# Side chains at the interface between a minibinder and Glcg protein

The target is Glcg protein, and the sequence used here may cover just one domain of it. Its site consists of an exposed β-strand together with the helices and loops on either side.

Target sequence: MTDLTLDTARKILDATLAKGVEKKLKPLAVMVLDARGCLKAAAAQDGTSLMRAEVAHGKAYGALALGLGSRALFQRAQEQAYFIDAVNTLAQGRMVPVPGGVLILDGANLLGAVGVSGDTSDNDEICAIAGIEAAGLKANPG

Starting minibinder, 65 residues: MSAEERRAAFLRFVRRIPARFDAGTQVVVVLYDRNGKEIGSFTLTVNVDDDDDDDDDRVVVIERS

This is the structural model for those sequences.
């Protein structure tokens, strides 16, 4: 079993933020969780956006909870809203089913997830994908 | 801001995240300005402190210099 290392999580974190700066996005919060849903790396720009950190966490945690990138959760929420509501209740409200939560894969192995919040959900997703790919890993946004 | 005040601000940030922590592992936390320049970073070691008799599942985050 391959675990997400601290060095890899930091690399993903840094590259995710760098993509947001490159695209001149609004300030971002970034969360990197391992496959067990435990926090490995966290970042925020300017340090003042605590709710964005909570949203970023929920995007990553929700993706891990169902094993689906948060774009797939977003589509599921549009089609089967009470299923997503029920699962989110089981997750104690820790699921944010909109784009920006991206699974981290190494081949067939799920290593964890990245969650991003701060700009549009589409832009948040782009940054997460860029961060994961910069670490030489496969991104699955759903 | 003093080193002690920065450490307190980082700990308050980490404690507000509704996150799970794995005892004996490390977590890195980074703060950036609006231009993407790193303001500060901390590598935290997650520990479970059972010396406190009113918190048997409490996680104590220990900062590393």
């Amino acid at each position: 079993m391959t675990d997400l290392t601290l060095d890899t999580a930091r690399k993903i974190l840094d590259a995710t933020l760098a993509k947001g700066v490159e695209k001149k996005l609004k300030p971002l919060a970034v969360m990197v969780l391992d496959a067990r849903g435990c926090l490995k790396a966290a970042a925020a720009q300017d340090g003042t956006s605590l709710m964005r950190a909570e949203v970023a966490h929920g995007k990553a945690y929700g993706a891990l909870a169902l094993g689906l990138g948060s774009r797939a959760l977003f589509q599921r929420a549009q089609e089967q809203a009470y299923f997503i509501d029920a699962v989110n209740t089981l997750a104690q409200g820790r699921m944010v089913p909109v784009p920006g939560g991206v699974l981290i894969l190494d081949g067939a192995n799920l290593l964890g997830a990245v969650g991003v919040s701060g700009d549009t959900s589409d832009n948040d997703e782009i940054c997460a994908i860029a961060g994961i790919e910069a670490a030489g890993l496969k991104a699955n946004p759903g | 801001m003093s080193a002690e005040e920065r450490r307190a601000a980082f700990l308050r940030f980490v404690r507000r995240i509704p996150a799970r922590f794995d005892a004996g592992t490390q977590v890195v936390v980074v703060l950036y300005d609006r231009n993407g320049k790193e303001i500060g970073s901390f590598t935290l070691t997650v520990n479970v402190d059972d010396d406190d008799d009113d918190d048997d599942d409490r996680v104590v985050v220990i900062e590393r210099s």

All structures and binding effects described here are computed, and none has been measured.

In the starting model, binder V28, V30 and Y32 on the first strand pair through backbone hydrogen bonds with target K40, A42, A44 and D46. The binder's first helix lies alongside, against target M31, L39, L50, A53 and H57. Each design is made from the best one so far, called the reference, and compared with it. Substitutions carry forward only when a design becomes the reference.

## The paired strand and the neighbouring helix

Design 1 changes V to L at position 28, and predicted binding afterwards is about the same. On the binder's first strand, valine rests against target L6, R10 and A41. Leucine loses the L6 contact but keeps the others, along with the backbone bonds to target K40 and A42. The position seems to accept a slightly larger aliphatic side chain without benefiting from it.

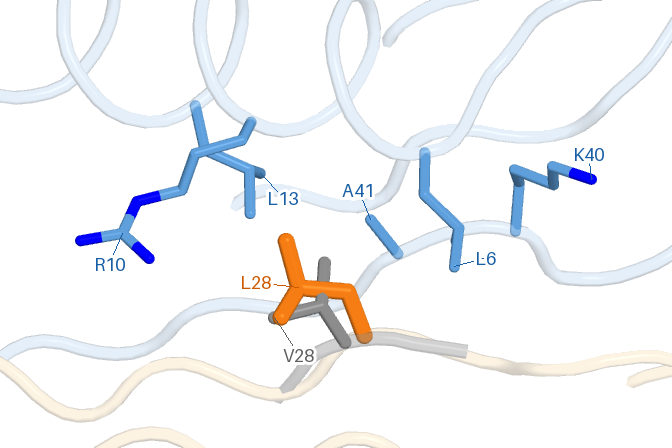
V to L at position 28, with the old side chain in gray, the new one in orange, and target L6, R10, L13, K40 and A41 in blue. Here and below, any dashes link polar atoms that lie close in one sampled model; the text counts only contacts that most of the models share.

Once R to E at position 20 is made in design 2, the modelled interaction is strengthened. At the end of the binder helix, arginine touches target C38 and bonds to the backbone of target R36 and L39, whereas glutamate has only a backbone hydrogen bond to R36. Elsewhere, binder R7 gains a salt bridge with target D46, and binder F10 and F13 reach target A53 and H57 respectively, while binder A19 and F21 leave target L39. Removing a positive charge near target R36 may let the helix settle more favorably. This design becomes the reference.

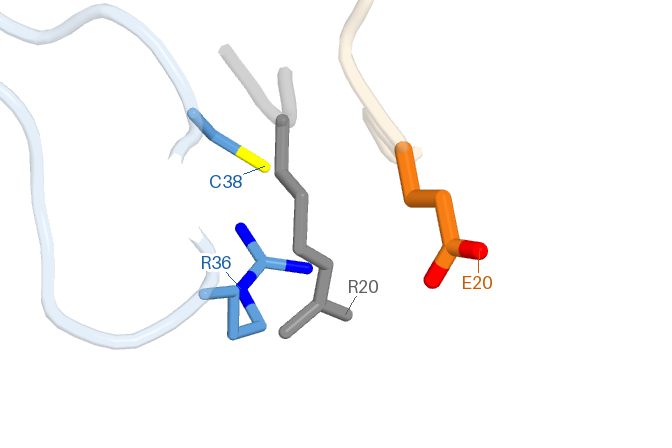
R to E at position 20 near target R36 and C38, with the old binder laid onto the new pose.

Design 3 combines R to A at position 7 with V to Q at position 28, and the computed result is a probable loss in affinity. Alanine cannot make the salt bridge to target D46. Glutamine keeps the strand pairing and touches target L6, but gives up target R10 and A41. Either the missing charge or a polar group in place of a hydrophobic one could be responsible.

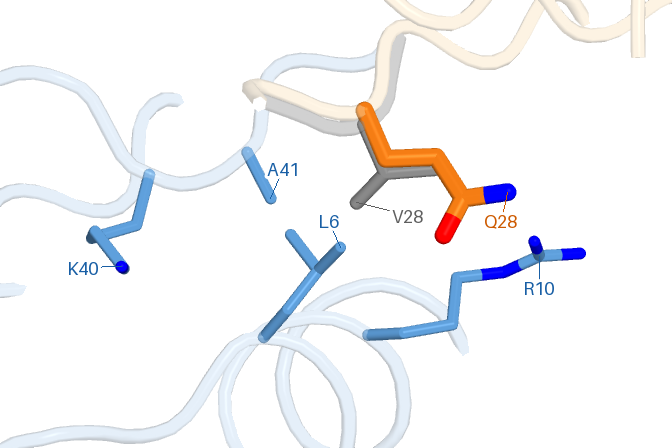
V to Q at position 28, with target L6, R10, K40 and A41.

With A to E at position 9 included, design 4 is expected to outbind the reference. Neither side chain at this helix position holds a lasting contact with the target, so the contacts do not explain the gain. Binder E9 joins E20 in the new reference.

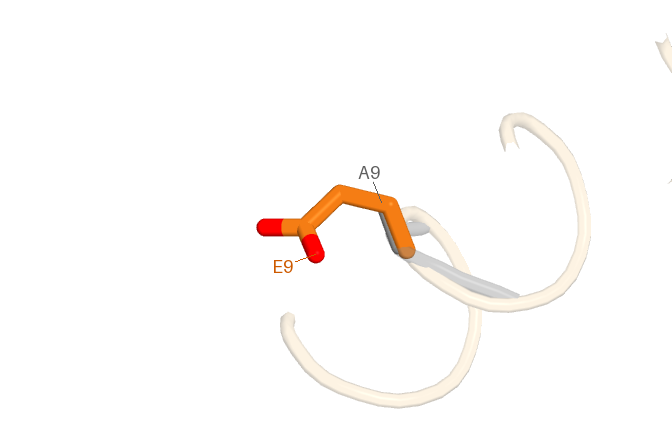
A to E at position 9, with no target residue close enough to draw.

Design 5, with D to E at position 22 and Y to F at position 32, is predicted to be about as effective a binder as the reference. Neither acid at loop position 22 engages the target steadily. On the strand, losing the tyrosine hydroxyl removes a hydrogen bond to target D14, but the ring stays against target L17, A43 and Q45 and adds target L13. The extra nonpolar contact may offset the lost bond, or the bond may contribute little.

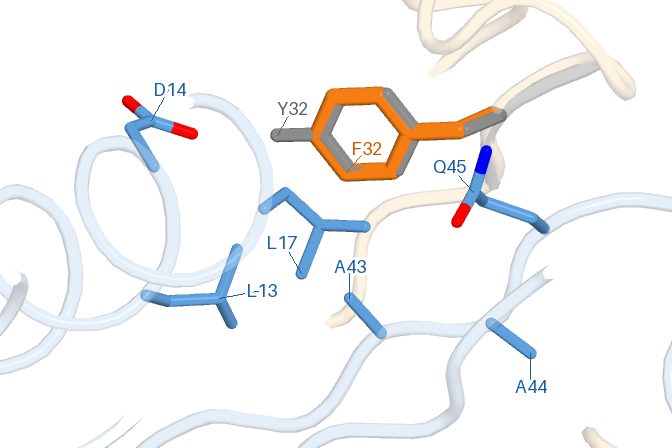
Y to F at position 32, with target L13, D14, L17, A43, A44 and Q45.

## The helix face and the loop after it

Design 6 carries F to T at position 10 and Q to I at position 26, and in the prediction it looks like a large step backward. In the reference, binder F10 extends from the helix across target M31, A42, A43, A44 and A53, while binder Q26 only grazes target L6 and K40. The variant cannot be placed reliably on the target, so its contacts are unknown. Loss of the ring is a plausible cause, although this design does not separate the substitutions.

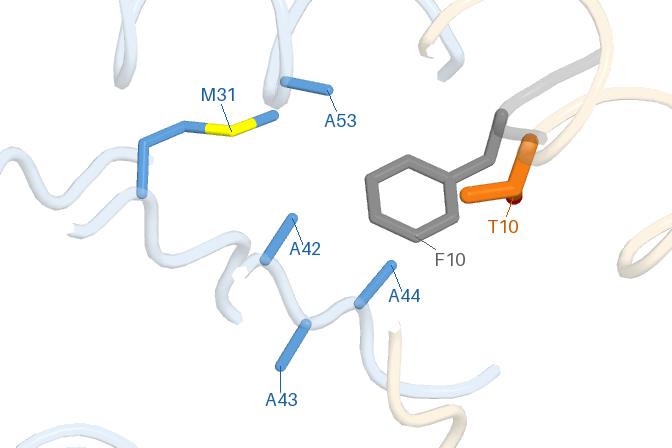
F to T at position 10, with target M31, A42, A43, A44 and A53.

Predicted binding after F to I at position 10, in design 7, is weaker. Isoleucine is hydrophobic too, yet it maintains none of the ring's contacts. Binder R6 and R7 also lose their links to target T48 and D46, while binder R16 and P18 pick up target E54 and R94, suggesting a shifted helix. The target's alanines offer only short side chains, so a large ring is probably needed to reach them.

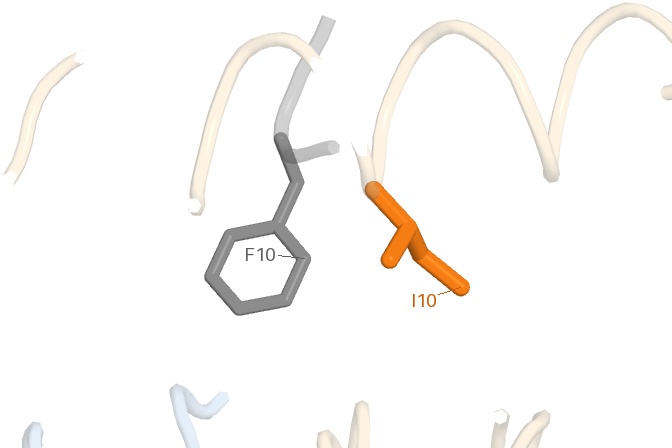
F to I at position 10, with the old binder laid onto the new pose and no target residue close enough to draw.

Once design 8 makes R to H at position 6, V to Q at position 27 and D to R at position 33, the modelled interaction is severely undermined. In the reference, binder R6 hydrogen-bonds to the backbone of target T48 and S49 and leans on L50. Binder V27 sits against target L39 and K40, and binder D33 has only marginal contact. No dependable arrangement emerges for the variant. Histidine may be too short to replace arginine, and glutamine too polar for target L39, but the loss cannot be assigned to any one substitution.

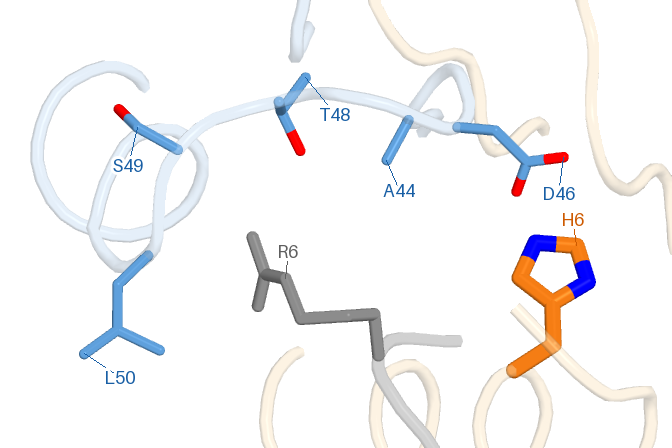
R to H at position 6 near target A44, D46, T48, S49 and L50, with the variant laid onto the earlier design's pose.

For design 9, D to E at position 22 alone, the prediction suggests no real difference in affinity. The substitution lengthens the side chain and preserves its charge, and neither version of this loop residue settles against the target.

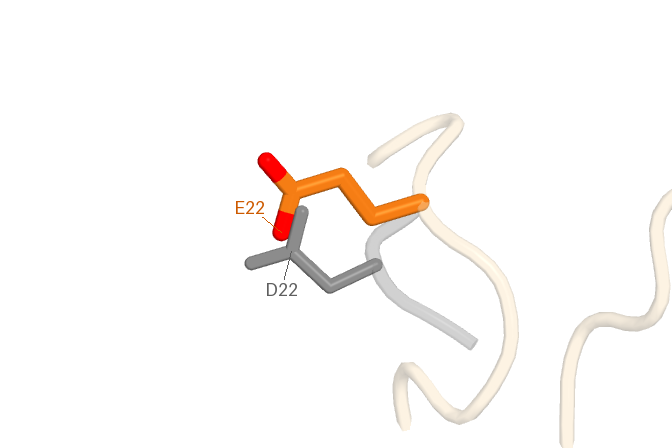
D to E at position 22, with no target residue near enough to show.

With F to Y at position 13, I to L at position 17 and F to N at position 21 included, design 10 is predicted to outbind the reference. On the helix, binder Y13 keeps target M31, A53 and E54 but lets go of H57. Binder L17 keeps target L39 and H57 but loses M31. In the loop, where phenylalanine has no stable partner, binder N21 touches target C38 and hydrogen-bonds to the backbone of target L39. That new polar anchor could explain the gain, though it is not tested alone. All three substitutions enter the reference.

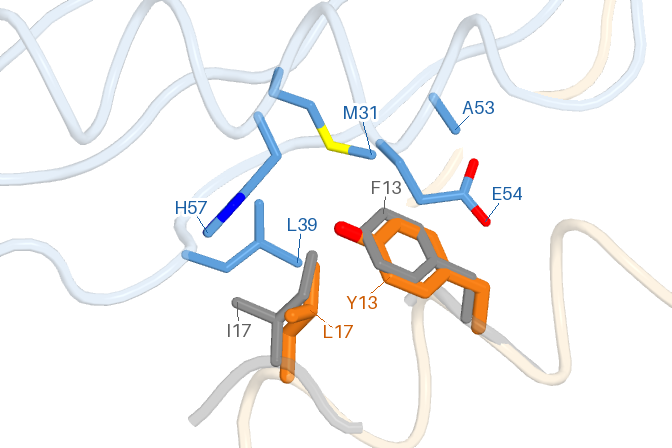
F to Y at position 13 and I to L at position 17, with target M31, L39, A53, E54 and H57.

## The turn beyond the strand, and the helix

Design 11, with Y to F at position 32 and R to A at position 34, is modelled as a roughly equal binder. Phenylalanine again trades the hydrogen bond to target D14 for contact with target L13. In the loop, binder A34 touches target D46 and retains the bond to target Q45, which comes from the binder backbone and needs no arginine side chain.

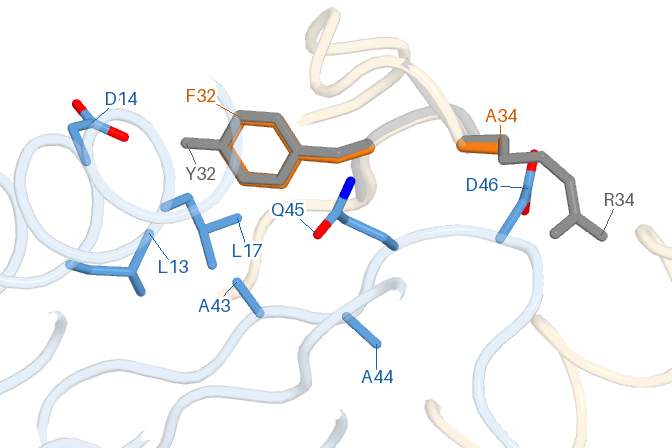
Y to F at position 32 and R to A at position 34, with target L13, D14, L17 and A43 through D46.

Design 12 has Y to N at position 13, R to Y at position 34 and I to Y at position 39, and its computed binding looks like a major setback. Binder N13 bonds to the backbone of target L50, but the ring's contacts with target M31, A53 and E54 are gone. Binder V14, L17 and V27 lose contacts as well. Binder Y34 does reach target P27, and binder Y39 on the second strand hydrogen-bonds to target D46. A reasonable inference is that these peripheral additions cannot replace nonpolar packing under the helix.

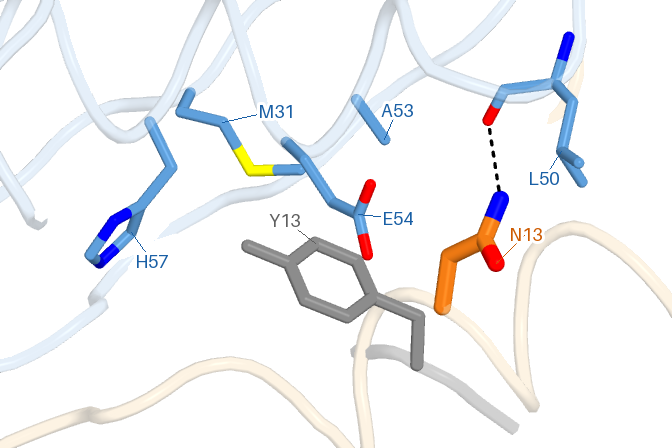
Y to N at position 13, with target M31, L50, A53, E54 and H57.

After P to A at position 18 and R to A at position 34, in design 13, predicted binding is stronger. Position 18 only brushes target L39 with either residue, while binder A34 again adds contact with target D46. Binder R6 gains a hydrogen bond to target T48, and binder N21 loses its contact with target C38. Alanine generally suits a helix better than proline does, and the same change at position 34 brings no net gain in design 11. This points toward position 18 without proving it. Both alanines carry forward in the new reference.

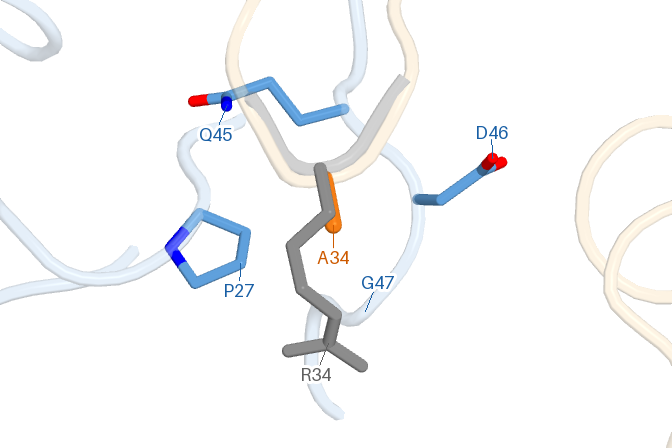
R to A at position 34, with target P27, Q45, D46 and G47.

## The strand and the rim of the site

Once V to L at position 28 is made on this reference, in design 14, the modelled interaction is essentially preserved. As before, leucine keeps the backbone pairing and loses target L6. Along the strand, binder Y32 gains side-chain contact with target A44, while binder V27 and V30 lose target K40 and L13. These shifts appear to matter little overall.

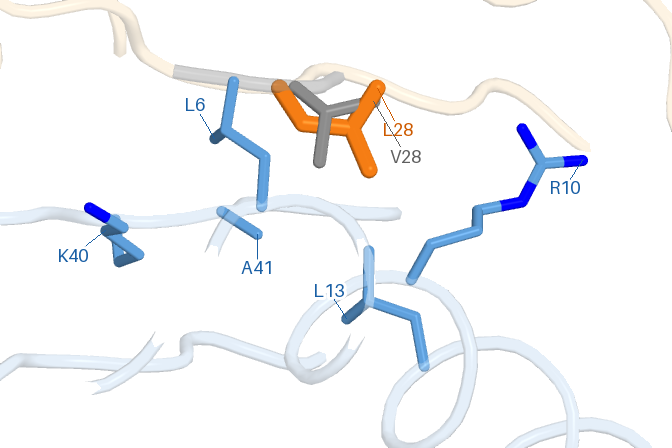
V to L at position 28, with target L6, R10, L13, K40 and A41.

Design 15 pairs V to L at position 28 with Y to F at position 32, and the computed affinity probably differs little from that of the reference. Binder L28 loses target L6 and binder F32 loses the bond to target D14, but the strand pairing holds. Elsewhere, binder Y13 reaches target H57 and binder E20 forms a salt bridge with target R94, without a net benefit.

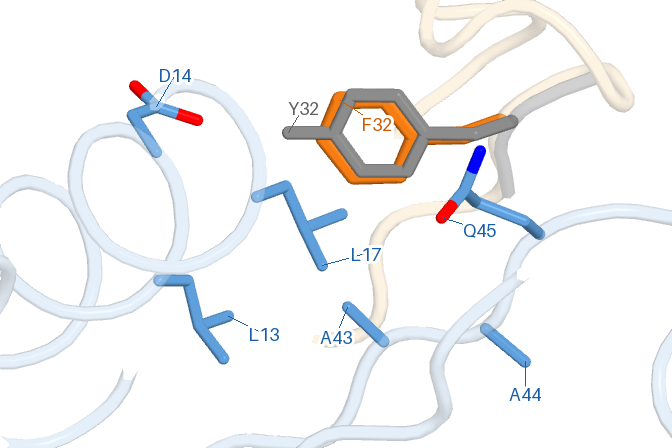
Y to F at position 32, with target L13, D14, L17, A43, A44 and Q45.

With N to E at position 35 included, design 16 is expected to track the reference closely. Both side chains at this loop position only skim target V21 and Q45, so the added charge apparently has little to interact with.

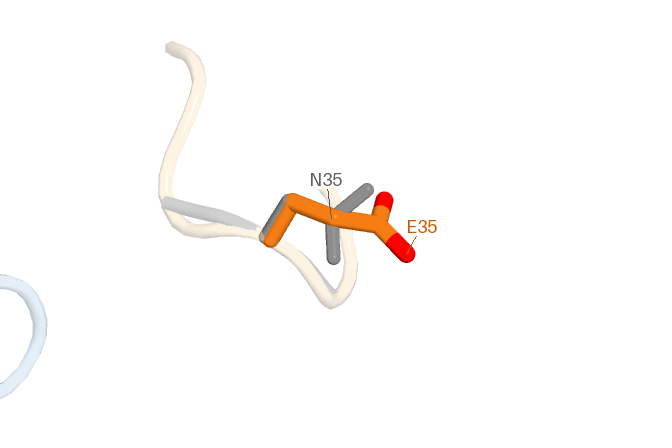
N to E at position 35, with no target residue close enough to draw.

Design 17 combines D to E at position 22, V to L at position 28 and N to E at position 35, and is predicted to be a similarly effective binder. In this reference, binder D22 forms a salt bridge with target R36, and glutamate preserves it. Leucine again loses target L6, and position 35 stays at the fringe. The retained charge pair and backbone bonds may be why little changes.

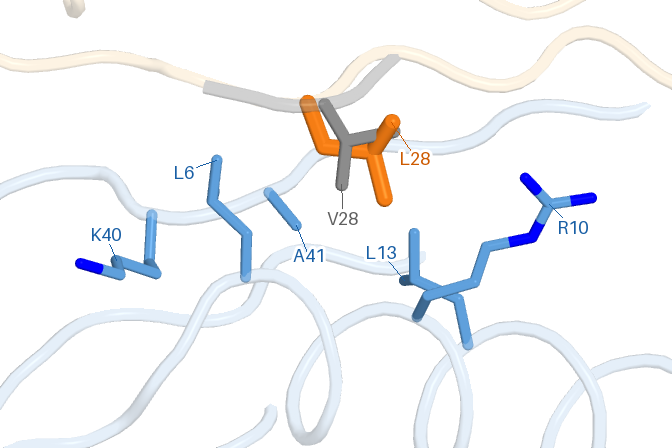
V to L at position 28 beside target L6, R10, L13, K40 and A41.

Design 18, with A to P at position 3, D to E at position 22 and Y to F at position 32, looks like a wash in the prediction. Position 3 hardly meets target D46 in either form, and it lies near the start of the helix, where proline is often tolerated. Binder E22 keeps only a faint contact with target R36, and binder F32 exchanges target D14 for L13. Neither lost polar link seems essential.

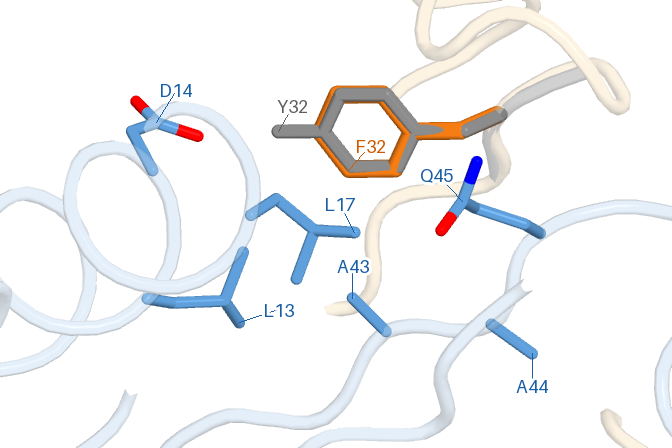
Y to F at position 32 beside target L13, D14, L17, A43, A44 and Q45.

## The whole interface

The best design overall is design 13. It carries A to E at position 9, F to Y at 13, I to L at 17, P to A at 18, R to E at 20, F to N at 21 and R to A at 34. It is predicted to bind far better than the starting design, and its interface is modelled with confidence.

Final sequence: MSAEERRAEFLRYVRRLAAENDAGTQVVVVLYDANGKEIGSFTLTVNVDDDDDDDDDRVVVIERS

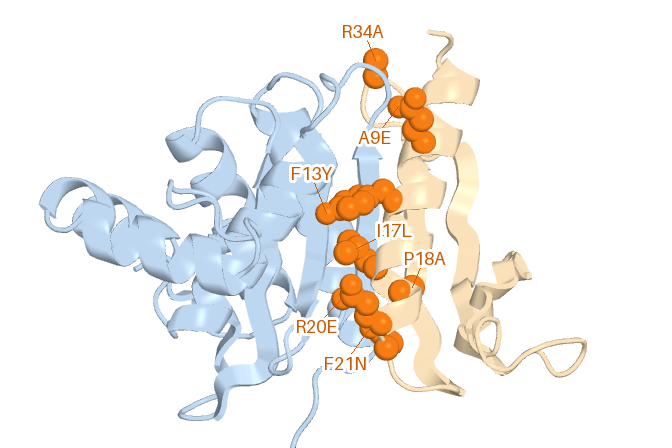
The final complex, with the target in pale blue, the binder in pale orange and the side chains that differ from the start as orange spheres.

The predictions favor a binder strand that pairs with target K40 through D46 using positions 28, 30 and 32. Position 28 accepts valine or leucine, and position 32 accepts tyrosine or phenylalanine. Valines at 27 and 30 supply further nonpolar contact.

On the helix, they favor phenylalanine at position 10 over the target's alanine patch, an aromatic ring at 13 and an aliphatic side chain at 17. Around this core, binder R6 holds the target's T48 and S49 loop, binder R7 pairs with target D46, and binder N21 bonds to the backbone of target L39. Glutamate is preferred to the starting residues at 9 and 20, and alanines at 18 and 34 are favored as a pair.

Exchanging acids at position 22 or adding one at 35 makes little predicted difference. The changes to avoid are those found in the designs predicted to be weaker: most clearly, removing the ring at position 10, and, on evidence from combined substitutions only, removing the ring at 13, replacing the arginines at 6 or 7, or putting glutamine at 27 or 28.